The target is a bacterial nucleoside 2-deoxyribosyltransferase.

Target sequence: MAEVIKAPEKVQWSNKKSIFLAGTIDNGQGIDWQSSVEQALSDLDITIFNPRRDDWDASWEQSIENPQFREQVEWELDHLDSSTLILMYFAPGSKSPVTLLEFGLHAVRDNLILVCEKGYWRRGNVEVVAARYGLPLYETLDHGLEIVREKLLVVNSDDKIAEPEKTDEENETDDNDGETQEA

Starting nanobody, numbered sequentially along the chain: QVQLQESGGGSVQAGGSLTLSCAASGYTISDYSFGWFRQAPGKENEGVAAIISRTGRTTYADSVKGRFTISRDNAKDTVYLRMNSLKPEDTAIYYCASSKRPARNPVDYDYWGQGTQVTVSS

Predicted starting complex, target first:
């Protein structure tokens, strides 16, 4: 079962893969595509970082001097930097300027799943940038989610630290009275 | 290819200090994220500290915050974990790990050292 962590809950260390949901929030008033993604991925053993929160106060001053605003932005930046994947969604009819800023910061990475639907305000810019950096661009959220599932189910390189049973130091208990050698 | 070798482990009494080193060969450590992880007997691997590529931001497990410091020295291709005010529960094998992308959790790291033992006696 997927675990959903919403801003500004503290970051926790985990042995699970994770995904950050970057995209339109619209002060909580627009389409809640994040809940749809949470449902679609709910069967996976992963952590979902969702920056959309029910207690966002739109009257907060949006400046570095407001600690609640700053906490949210730093939470978002930390999880963009640390999640296994980023799903970035540009919804039709939205402007999403913060999502465009985040796209510019992360366009060169190999863990960005980019979904930009027709009708997004600056789709042409997103298309050209994606082409320049070799990013696949998906046109529907459902297609992006297929790719997300493929990448989250892939197992890579984890035998570098197989959990061998570590006995204690070899000197923790000396009960090898074993047997004398057999005869 | 990237190779990591930890050193600096050993035995120390509670309240003491140790500094672990992770020598990295593979040439450009400023492009890599690094993490220190530890495994005590009978327990799962747990994250201790990480430094994220590009920005250099650091994160720490709550159990070590204020006592441990991760740092890197690009001129020496070495990542450090300075451990102060050590407690018996810090006893574990400590591993250095790295990844070319920003990473924090162990599943996101591609390269791992062989580990160095730290034992803290009461």
């Amino acid at each position: 079962m997927a675990e959903v962590i919403k801003a500004p809950e503290k970051v926790q260390w985990s042995n699970k893969k994770s995904i950050f949901l970057a995209g339109t929030i619209d002060n909580g008033q627009g389409i809640d595509w994040q809940s749809s993604v949470e449902q679609a991925l709910s069967d996976l053993d992963i952590t979902i970082f969702n920056p959309r929160r029910d207690d966002w106060d739109a009257s907060w001053e949006q400046s570095i001097e407001n600690p609640q605003f700053r906490e949210q932005v730093e939470w978002e930046l930390d999880h963009l930097d640390s999640s296994t994947l980023i799903l970035m969604y540009f919804a039709p009819g939205s402007k999403s300027p913060v999502t465009l800023l985040e796209f510019g910061l992360h366009a060169v990475r190999d863990n960005l799943i980019l979904v930009c639907e027709k009708g997004y305000w600056r789709r042409g810019n997103v298309e050209v940038v994606a082409a320049r950096y070799g990013l696949p661009l998906y046109e529907t959220l459902d297609h992006g989610l297929e790719i997300v599932r493929e990448k989250l189910l892939v197992v890579n390189s984890d035998d570098k630290i197989a959990e061998p049973e570590k006995t204690d130091e070899e000197n923790e208990t000396d009960d090898n009275d074993g047997e004398t050698q057999e005869a | 290819q990237v190779q990591l070798q930890e050193s600096g482990g050993g035995s120390v009494q509670a309240g003491g200090s140790l500094t672990l080193s992770c020598a990295a060969s593979g040439y450009t450590i400023s492009d890599y994220s690094f993490g220190w992880f530890r495994q005590a007997p009978g327990k799962e691997n747990e994250g201790v500290a990480a430094i994220i590529s590009r920005t250099g931001r650091t994160t720490y497990a709550d159990s070590v915050k204020g006592r441990f410091t991760i740092s890197r020295d690009n001129a020496k291709d070495t990542v450090y974990l300075r451990m102060n005010s050590l407690k018996p529960e810090d006893t574990a094998i400590y591993y250095c790990a790295s990844s070319k992308r920003p990473a924090r959790n162990p599943v996101d790291y591609d390269y791992w050292g062989q580990g160095t033992q730290v034992t803290v006696s009461s």

All structures and binding effects described here come from computation, not from experiment.

## Round 1: Three edits in CDR3

The Arg101→Lys + Pro102→Leu + Val107→Ile variant is predicted to lose much of its affinity relative to the starting design, our baseline. In the baseline, binder Pro102 rests against target Asp81 and Arg109, binder Val107 against target Lys17, and binder Arg101 grazes target Asp110. The variant cannot be placed reliably on the target, so we cannot tell which edit does the damage. The baseline stays.

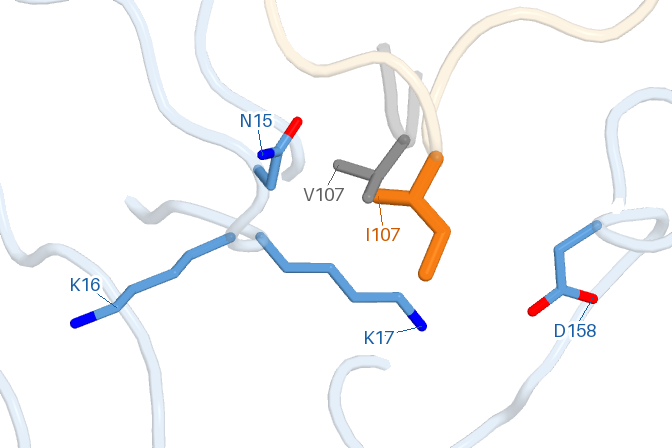
Val107→Ile overlaid on the baseline pose near target Asn15, Lys16 and Lys17, with the old side chain gray, the new one orange and target residues blue. Each close-up shows one of several predicted models, with close polar atoms joined by dashes; the text counts only contacts that most of the models share.

## Round 2: Two arginines and an alanine

Predicted consequence of Ala50→Tyr + Arg57→His + Arg104→Leu: greatly weakened binding. Beforehand, binder Arg57 forms a salt bridge with target Asp78, binder Arg104 lies against target Val11, Trp13 and Ser82, and binder Ala50 just reaches that tryptophan. No dependable complex emerges afterwards. Histidine is mostly neutral and leucine uncharged, so lost positive charge near an acidic helix may contribute. We keep none of these edits.

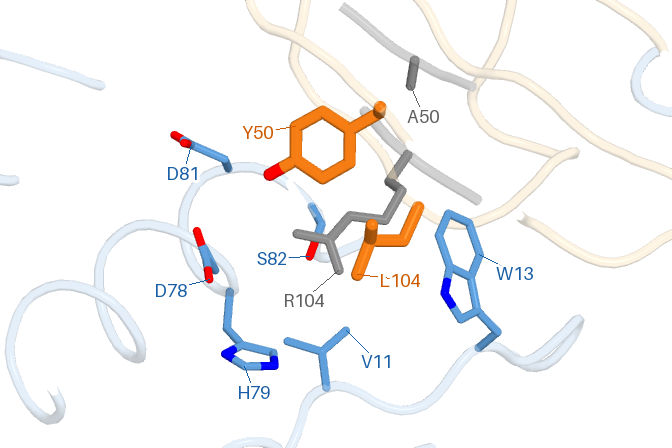
Arg104→Leu + Ala50→Tyr, with target Val11, Trp13, Asp78 and Ser82.

## Round 3: Positions 104, 106 and 107

Engineered into the baseline, Arg104→Gly + Pro106→Ala + Val107→Leu sharply loosens predicted binding. Glycine removes the whole side chain that meets target Val11, Trp13 and Ser82, while alanine replaces a proline brushing target Ser14 and Asn15. Both edits free the backbone, which could make CDR3 harder to hold in shape, but there is no trustworthy pose to check. The baseline is unchanged.

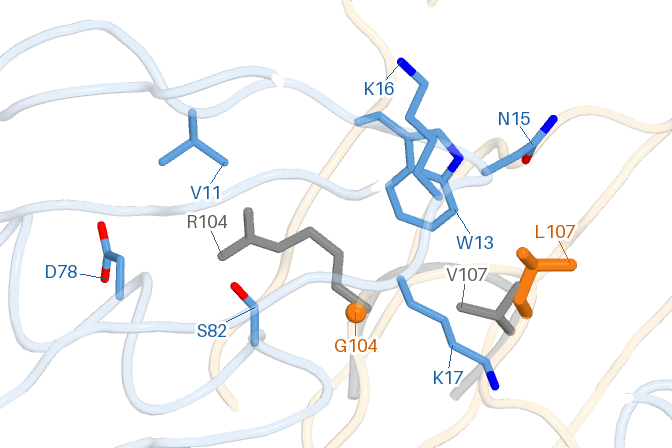
Val107→Leu + Arg104→Gly, with target Val11, Trp13, Lys17 and Ser82.

## Round 4: Positions 105, 107 and 111

With Asn105→Met + Val107→Ile + Tyr111→Asn present, the binder's hold is expected to loosen greatly. Binder Asn105 hydrogen-bonds to the backbone of target Ser14, whereas binder Tyr111 has no consistent partner. Methionine lacks the amide needed for that bond, a plausible cost, although the edit beside target Lys17 could also matter. The variant's placement is uncertain, and it is dropped.

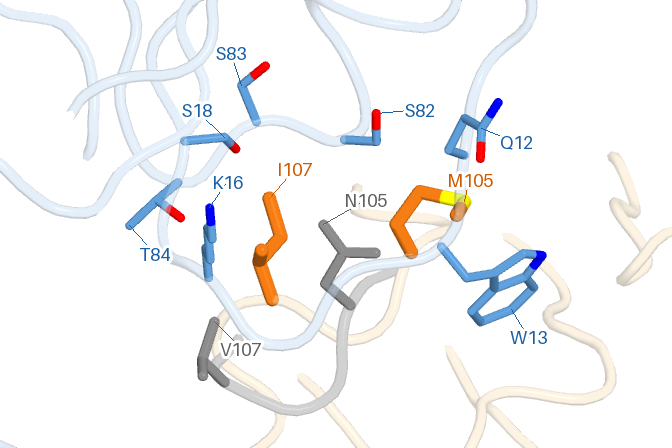
Asn105→Met + Val107→Ile overlaid on the baseline pose, near target Trp13, Lys16 and Thr84.

## Round 5: Two aspartates

The Asp108→Gln + Asp110→Gln variant is predicted to lose substantial affinity. Binder Asp108 sits against target Thr84 and hydrogen-bonds to it; the binder's own Asp110 makes no lasting contact. Glutamine is longer and neutral, so it may fit the threonine less well than a compact carboxylate does. The new contacts cannot be assigned with confidence, and the baseline stands.

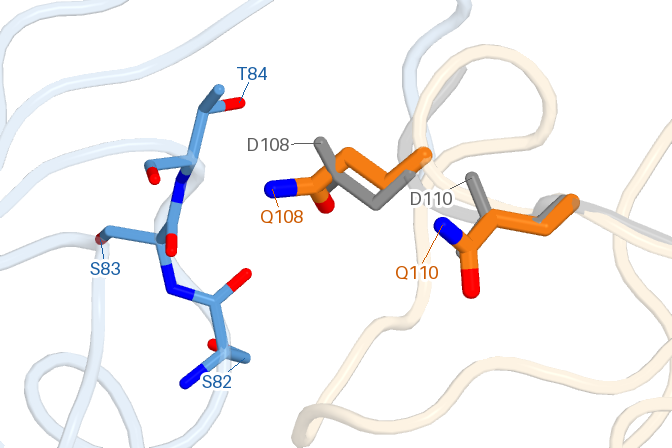
Asp108→Gln + Asp110→Gln overlaid on the baseline pose, beside target Ser82, Ser83 and Thr84.

## Round 6: CDR1 and CDR2

Computed consequence of Thr28→Ser + Ser53→Val + Gly56→Asp: strengthened binding. None of these positions touches the target consistently, before or after. The binder shifts, however, and its Arg101 gains a hydrogen bond to the backbone of target Ser83. The benefit therefore seems indirect, perhaps through loop shape, and cannot be assigned to a single edit. All three enter the baseline.

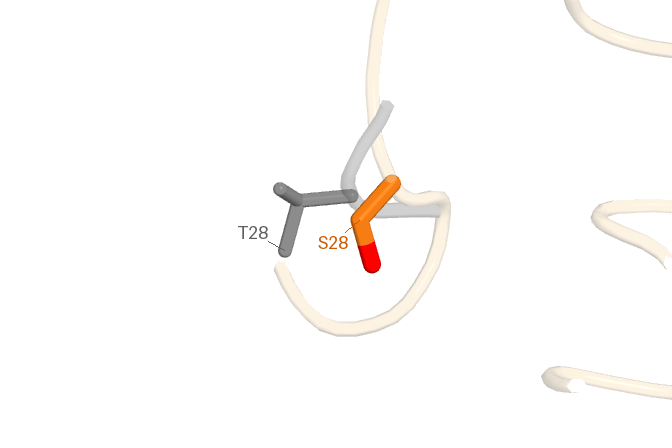
Thr28→Ser, with the old binder overlaid on the new pose and no target residue near enough to draw.

## Round 7: A lysine and a proline

Introduced into this baseline, Lys100→Arg + Pro106→Ala severely loosens modelled binding. Binder Lys100 has no regular target contact, and binder Pro106 only skims target Ser14 and Asn15, yet the variant finds no convincing position on the target. The contacts do not explain this, though the proline may help shape CDR3. Neither edit is retained.

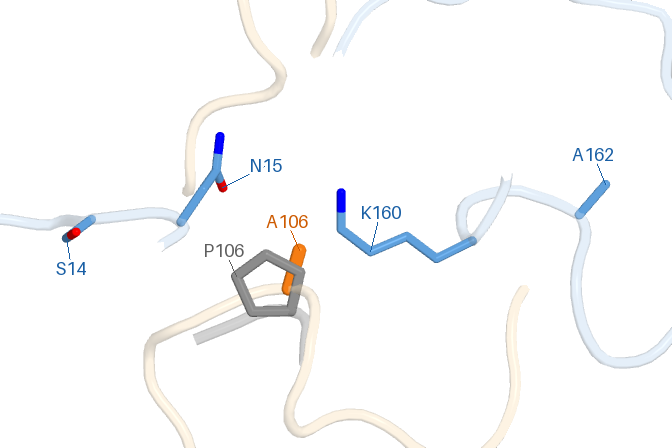
Pro106→Ala, with target Ser14, Asn15, Lys160 and Ala162.

## Round 8: Positions 103 and 109

With Ala103→Val + Tyr109→Phe in place, the binder's hold is predicted to loosen. Binder residue 103 still grazes target Asp81 and Ser82, and binder residue 109 still lacks a steady partner, but the pose moves. Binder Arg104 gains a hydrogen bond to the backbone of target Val11 while losing its packing against target Trp13, and binder Ile52 slips from target Asp81. The lost packing may outweigh the new bond. Both edits are discarded.

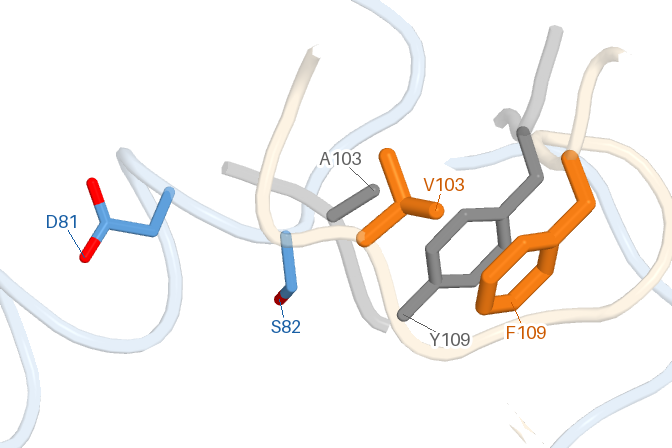
Ala103→Val + Tyr109→Phe, with target Asp81 and Ser82.

## Round 9: Positions 54 and 99

The Arg54→Tyr + Ser99→Val variant is predicted to gain affinity. Neither original residue engages the target steadily, nor does the valine, but the tyrosine lightly touches target Arg109. Removing a positive charge near that arginine may help. As the pose adjusts, binder Ala103 gains a backbone-to-backbone hydrogen bond with target Asp81, while binder Phe37 loses its packing against target Trp13. The two edits cannot be separated, and both join the baseline.

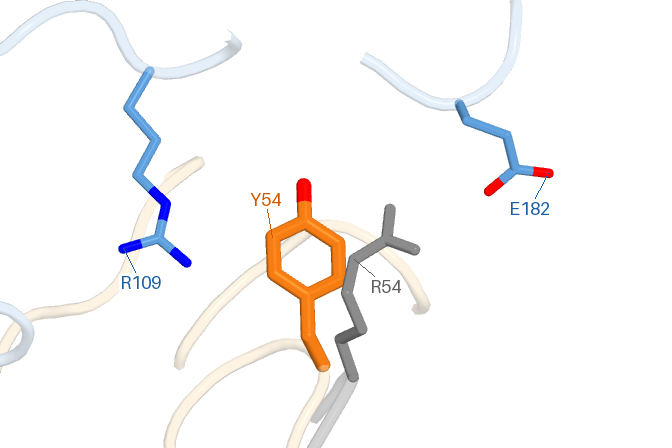
Arg54→Tyr near target Arg109 and Glu182, with the old binder overlaid on the new pose.

## Round 10: Basic side chains in CDR3

Expected consequence of Lys100→Arg + Pro102→Lys: much weaker binding. Binder Lys102 keeps the proline's contacts with target Asp81 and Arg109, reaches target His106, and forms a salt bridge with that aspartate. Binder residue 100 remains unengaged, and in the shifted pose binder Val107 meets target Asn15. These added contacts do not account for the loss. Proline's rigidity may be worth more here than a charge pair. We keep the baseline.

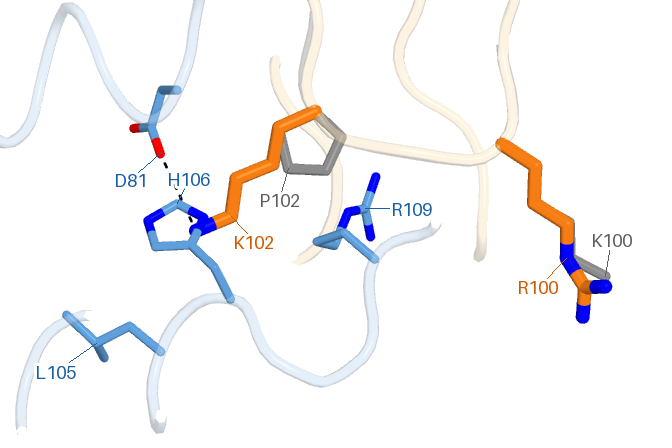
Pro102→Lys + Lys100→Arg near target Asp81, His106 and Arg109, with the old binder overlaid on the new pose.

## Round 11: Positions 57, 102 and 108

Built into the baseline, Arg57→Gly + Pro102→Arg + Asp108→Asn greatly loosens predicted binding. Glycine cannot keep the salt bridge to target Asp78, arginine replaces the compact ring beside target Asp81 and Arg109, and asparagine neutralizes the partner of target Thr84. Any of these could be costly, and without a reliable complex we cannot choose among them. The variant is set aside.

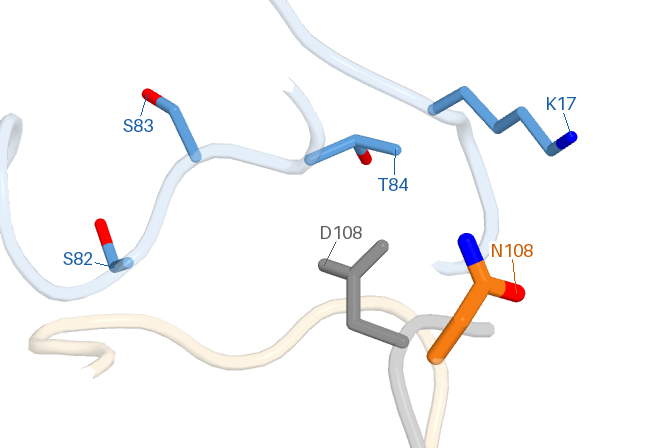
Asp108→Asn overlaid on the baseline pose, near target Lys17, Ser82, Ser83 and Thr84.

## Round 12: Charges along CDR3

Once Lys100→Gln + Arg101→His + Asp108→Lys is present, the binder's hold is expected to loosen sharply. In the current baseline, binder Arg101 forms a salt bridge with target Asp110 and leans on target Asn111. Histidine probably lacks the reach and charge to do likewise. Lysine at binder position 108 also reverses the charge facing target Thr84. The variant's binding geometry remains unresolved, and its edits are dropped.

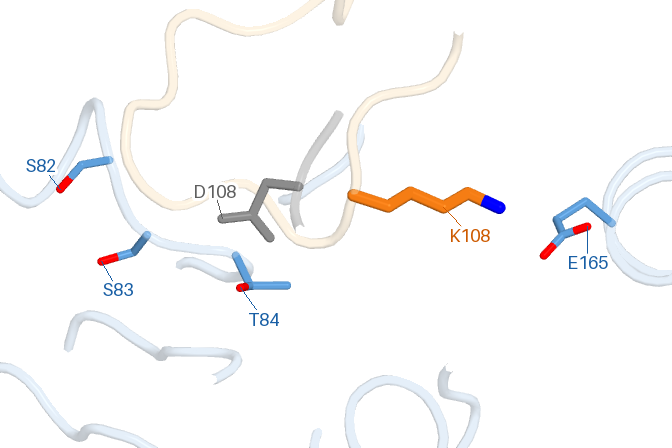
Asp108→Lys overlaid on the baseline pose, near target Ser82, Ser83, Thr84 and Glu165.

## Round 13: Positions 100, 104 and 106

The Lys100→Arg + Arg104→Phe + Pro106→Ser variant is computed to lose a great deal of affinity. Binder Arg104 lies against target Trp13 and Ser82; phenylalanine keeps the serine but trades the tryptophan for target Asp81. Binder Ser106 hydrogen-bonds to target Asn15 and Glu163, where proline makes only glancing contact, and binder residue 100 stays unengaged.

The pose also moves, bringing binder Val107 against target Asn15 and drawing binder Ile52 off target Asp81. As in round 8, new hydrogen bonds apparently fail to make up for disturbed packing. The baseline remains.

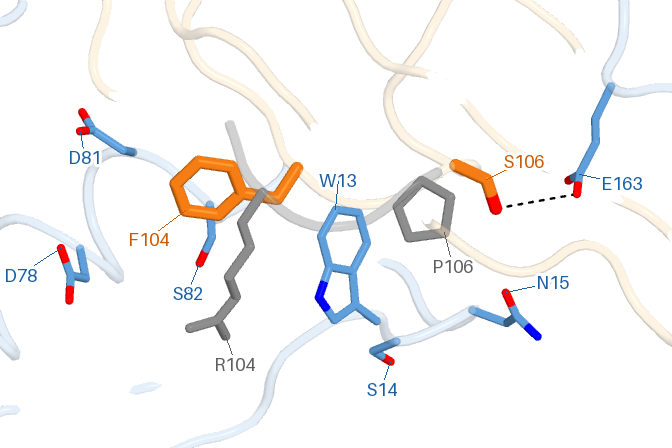
Arg104→Phe + Pro106→Ser, with target Trp13, Asn15, Asp81, Ser82 and Glu163.

## Round 14: A glycine and a longer acid

Modelled consequence of Lys100→Gly + Asp108→Glu: greatly weakened binding. Glutamate preserves the hydrogen bond and packing with target Thr84, and binder residue 100 still has no stable partner. Elsewhere, binder Arg101 loses target Asp110 and Asn111, and binder Ala103 loses its backbone bond to target Asp81, although binder Phe37 and Val107 settle against target Trp13 and Asn15, respectively. A longer acid or a more flexible backbone may displace the loop. Neither edit is kept.

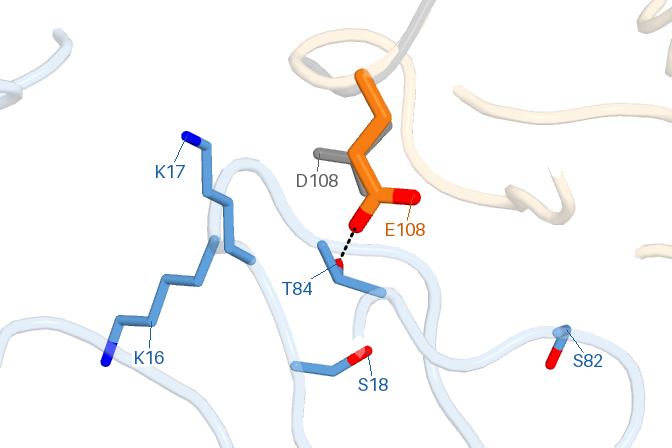
Asp108→Glu near target Lys17, Ser82 and Thr84, with the old binder overlaid on the new pose.

## Round 15: Two smaller side chains

Engineered into the baseline, Ile52→Val + Pro102→Ser loosens predicted binding by a wide margin. Binder Ile52 rests on target Asp81, which the shorter valine hardly reaches. Binder Ser102 still meets that aspartate, but hydrogen-bonds to target Arg109 instead of packing against it. The shifted pose also brings binder Val107 against target Asn15. Thinner packing or the loss of proline's constraint could explain the result, and we retain the baseline.

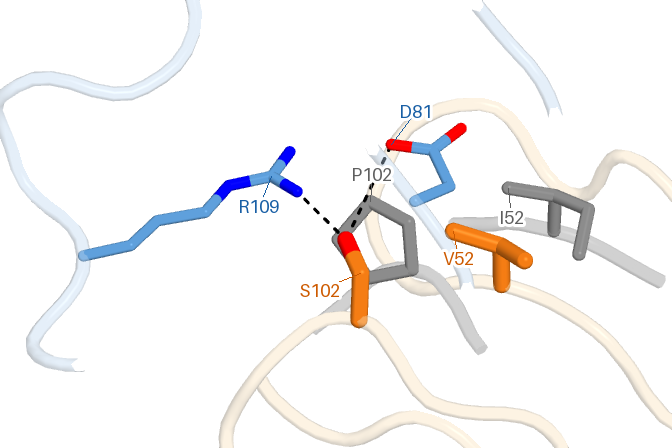
Pro102→Ser + Ile52→Val, with target Asp81 and Arg109.

## Round 16: Positions 54, 104 and 108

With Tyr54→Phe + Arg104→Ile + Asp108→Tyr present, the binder's hold is predicted to loosen greatly. Phenylalanine removes a hydroxyl from the residue grazing target Arg109. Branched isoleucine may not span target Trp13 and Ser82 as arginine does, and tyrosine puts a bulky ring in place of the small acid at target Thr84. No credible pose is available to test these ideas, and the edits are dropped.

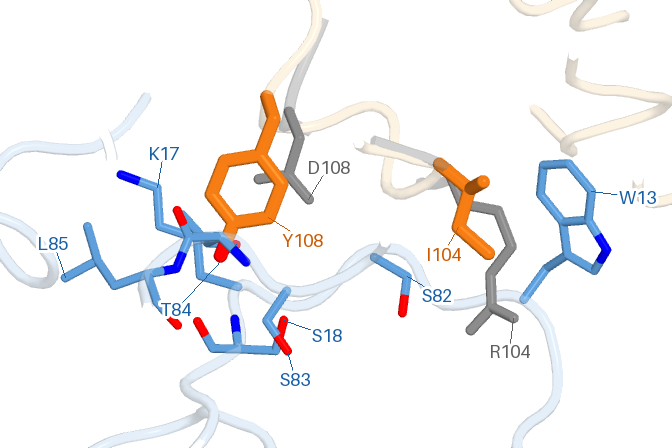
Arg104→Ile + Asp108→Tyr overlaid on the baseline pose, near target Trp13, Lys17, Ser82 and Thr84.

## What the target asks of a binder

The best design is the baseline from round 9, carrying Thr28→Ser + Ser53→Val + Arg54→Tyr + Gly56→Asp + Ser99→Val. It is predicted to bind far better than the start, with moderate confidence in the modelled interface.

Final sequence: QVQLQESGGGSVQAGGSLTLSCAASGYSISDYSFGWFRQAPGKENEGVAAIIVYTDRTTYADSVKGRFTISRDNAKDTVYLRMNSLKPEDTAIYYCASVKRPARNPVDYDYWGQGTQVTVSS

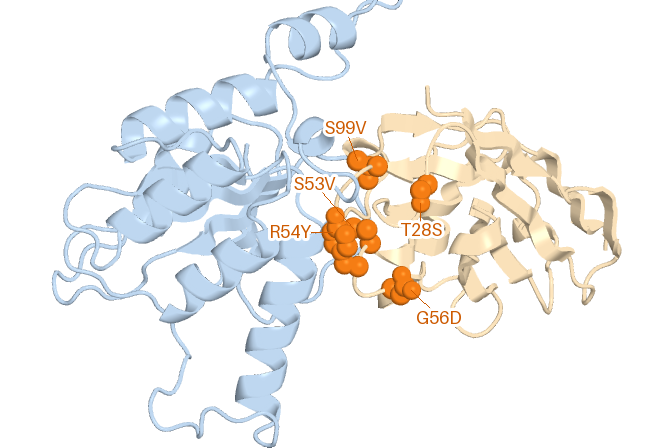
The final complex, with the target pale blue, the binder pale orange and side chains that differ from the start as orange spheres.

The predictions favor keeping the original CDR3 contact residues. Along the target helix, they favor a rigid binder Pro102 against target Asp81 and nearby Arg109, a small binder Ala103 whose backbone bonds to that aspartate, and a long binder Arg104 spanning target Ser82 and the loop residue Trp13. CDR2 supports these with the bulk of Ile52 on target Asp81 and the positive charge of Arg57 at target Asp78.

On the target's loops, the favored pairings are cationic binder Arg101 with target Asp110, the amide of binder Asn105 with the backbone of target Ser14, compact binder Val107 with target Lys17, and the short acid of binder Asp108 with target Thr84. Binder Glu44 also hydrogen-bonds to target Asn15, while binder Thr59 and the backbone of binder Tyr60 engage target Trp13.

Because every round combines edits, these preferences are inferences. The predictions argue against replacing the CDR3 prolines, stripping charge from the interface arginines, altering binder Asp108, or trusting a new polar contact without checking what moves elsewhere. They favor the two sets of edits at positions with little or no target contact, which leave the central side chains in place and come with new hydrogen bonds to the target's backbone.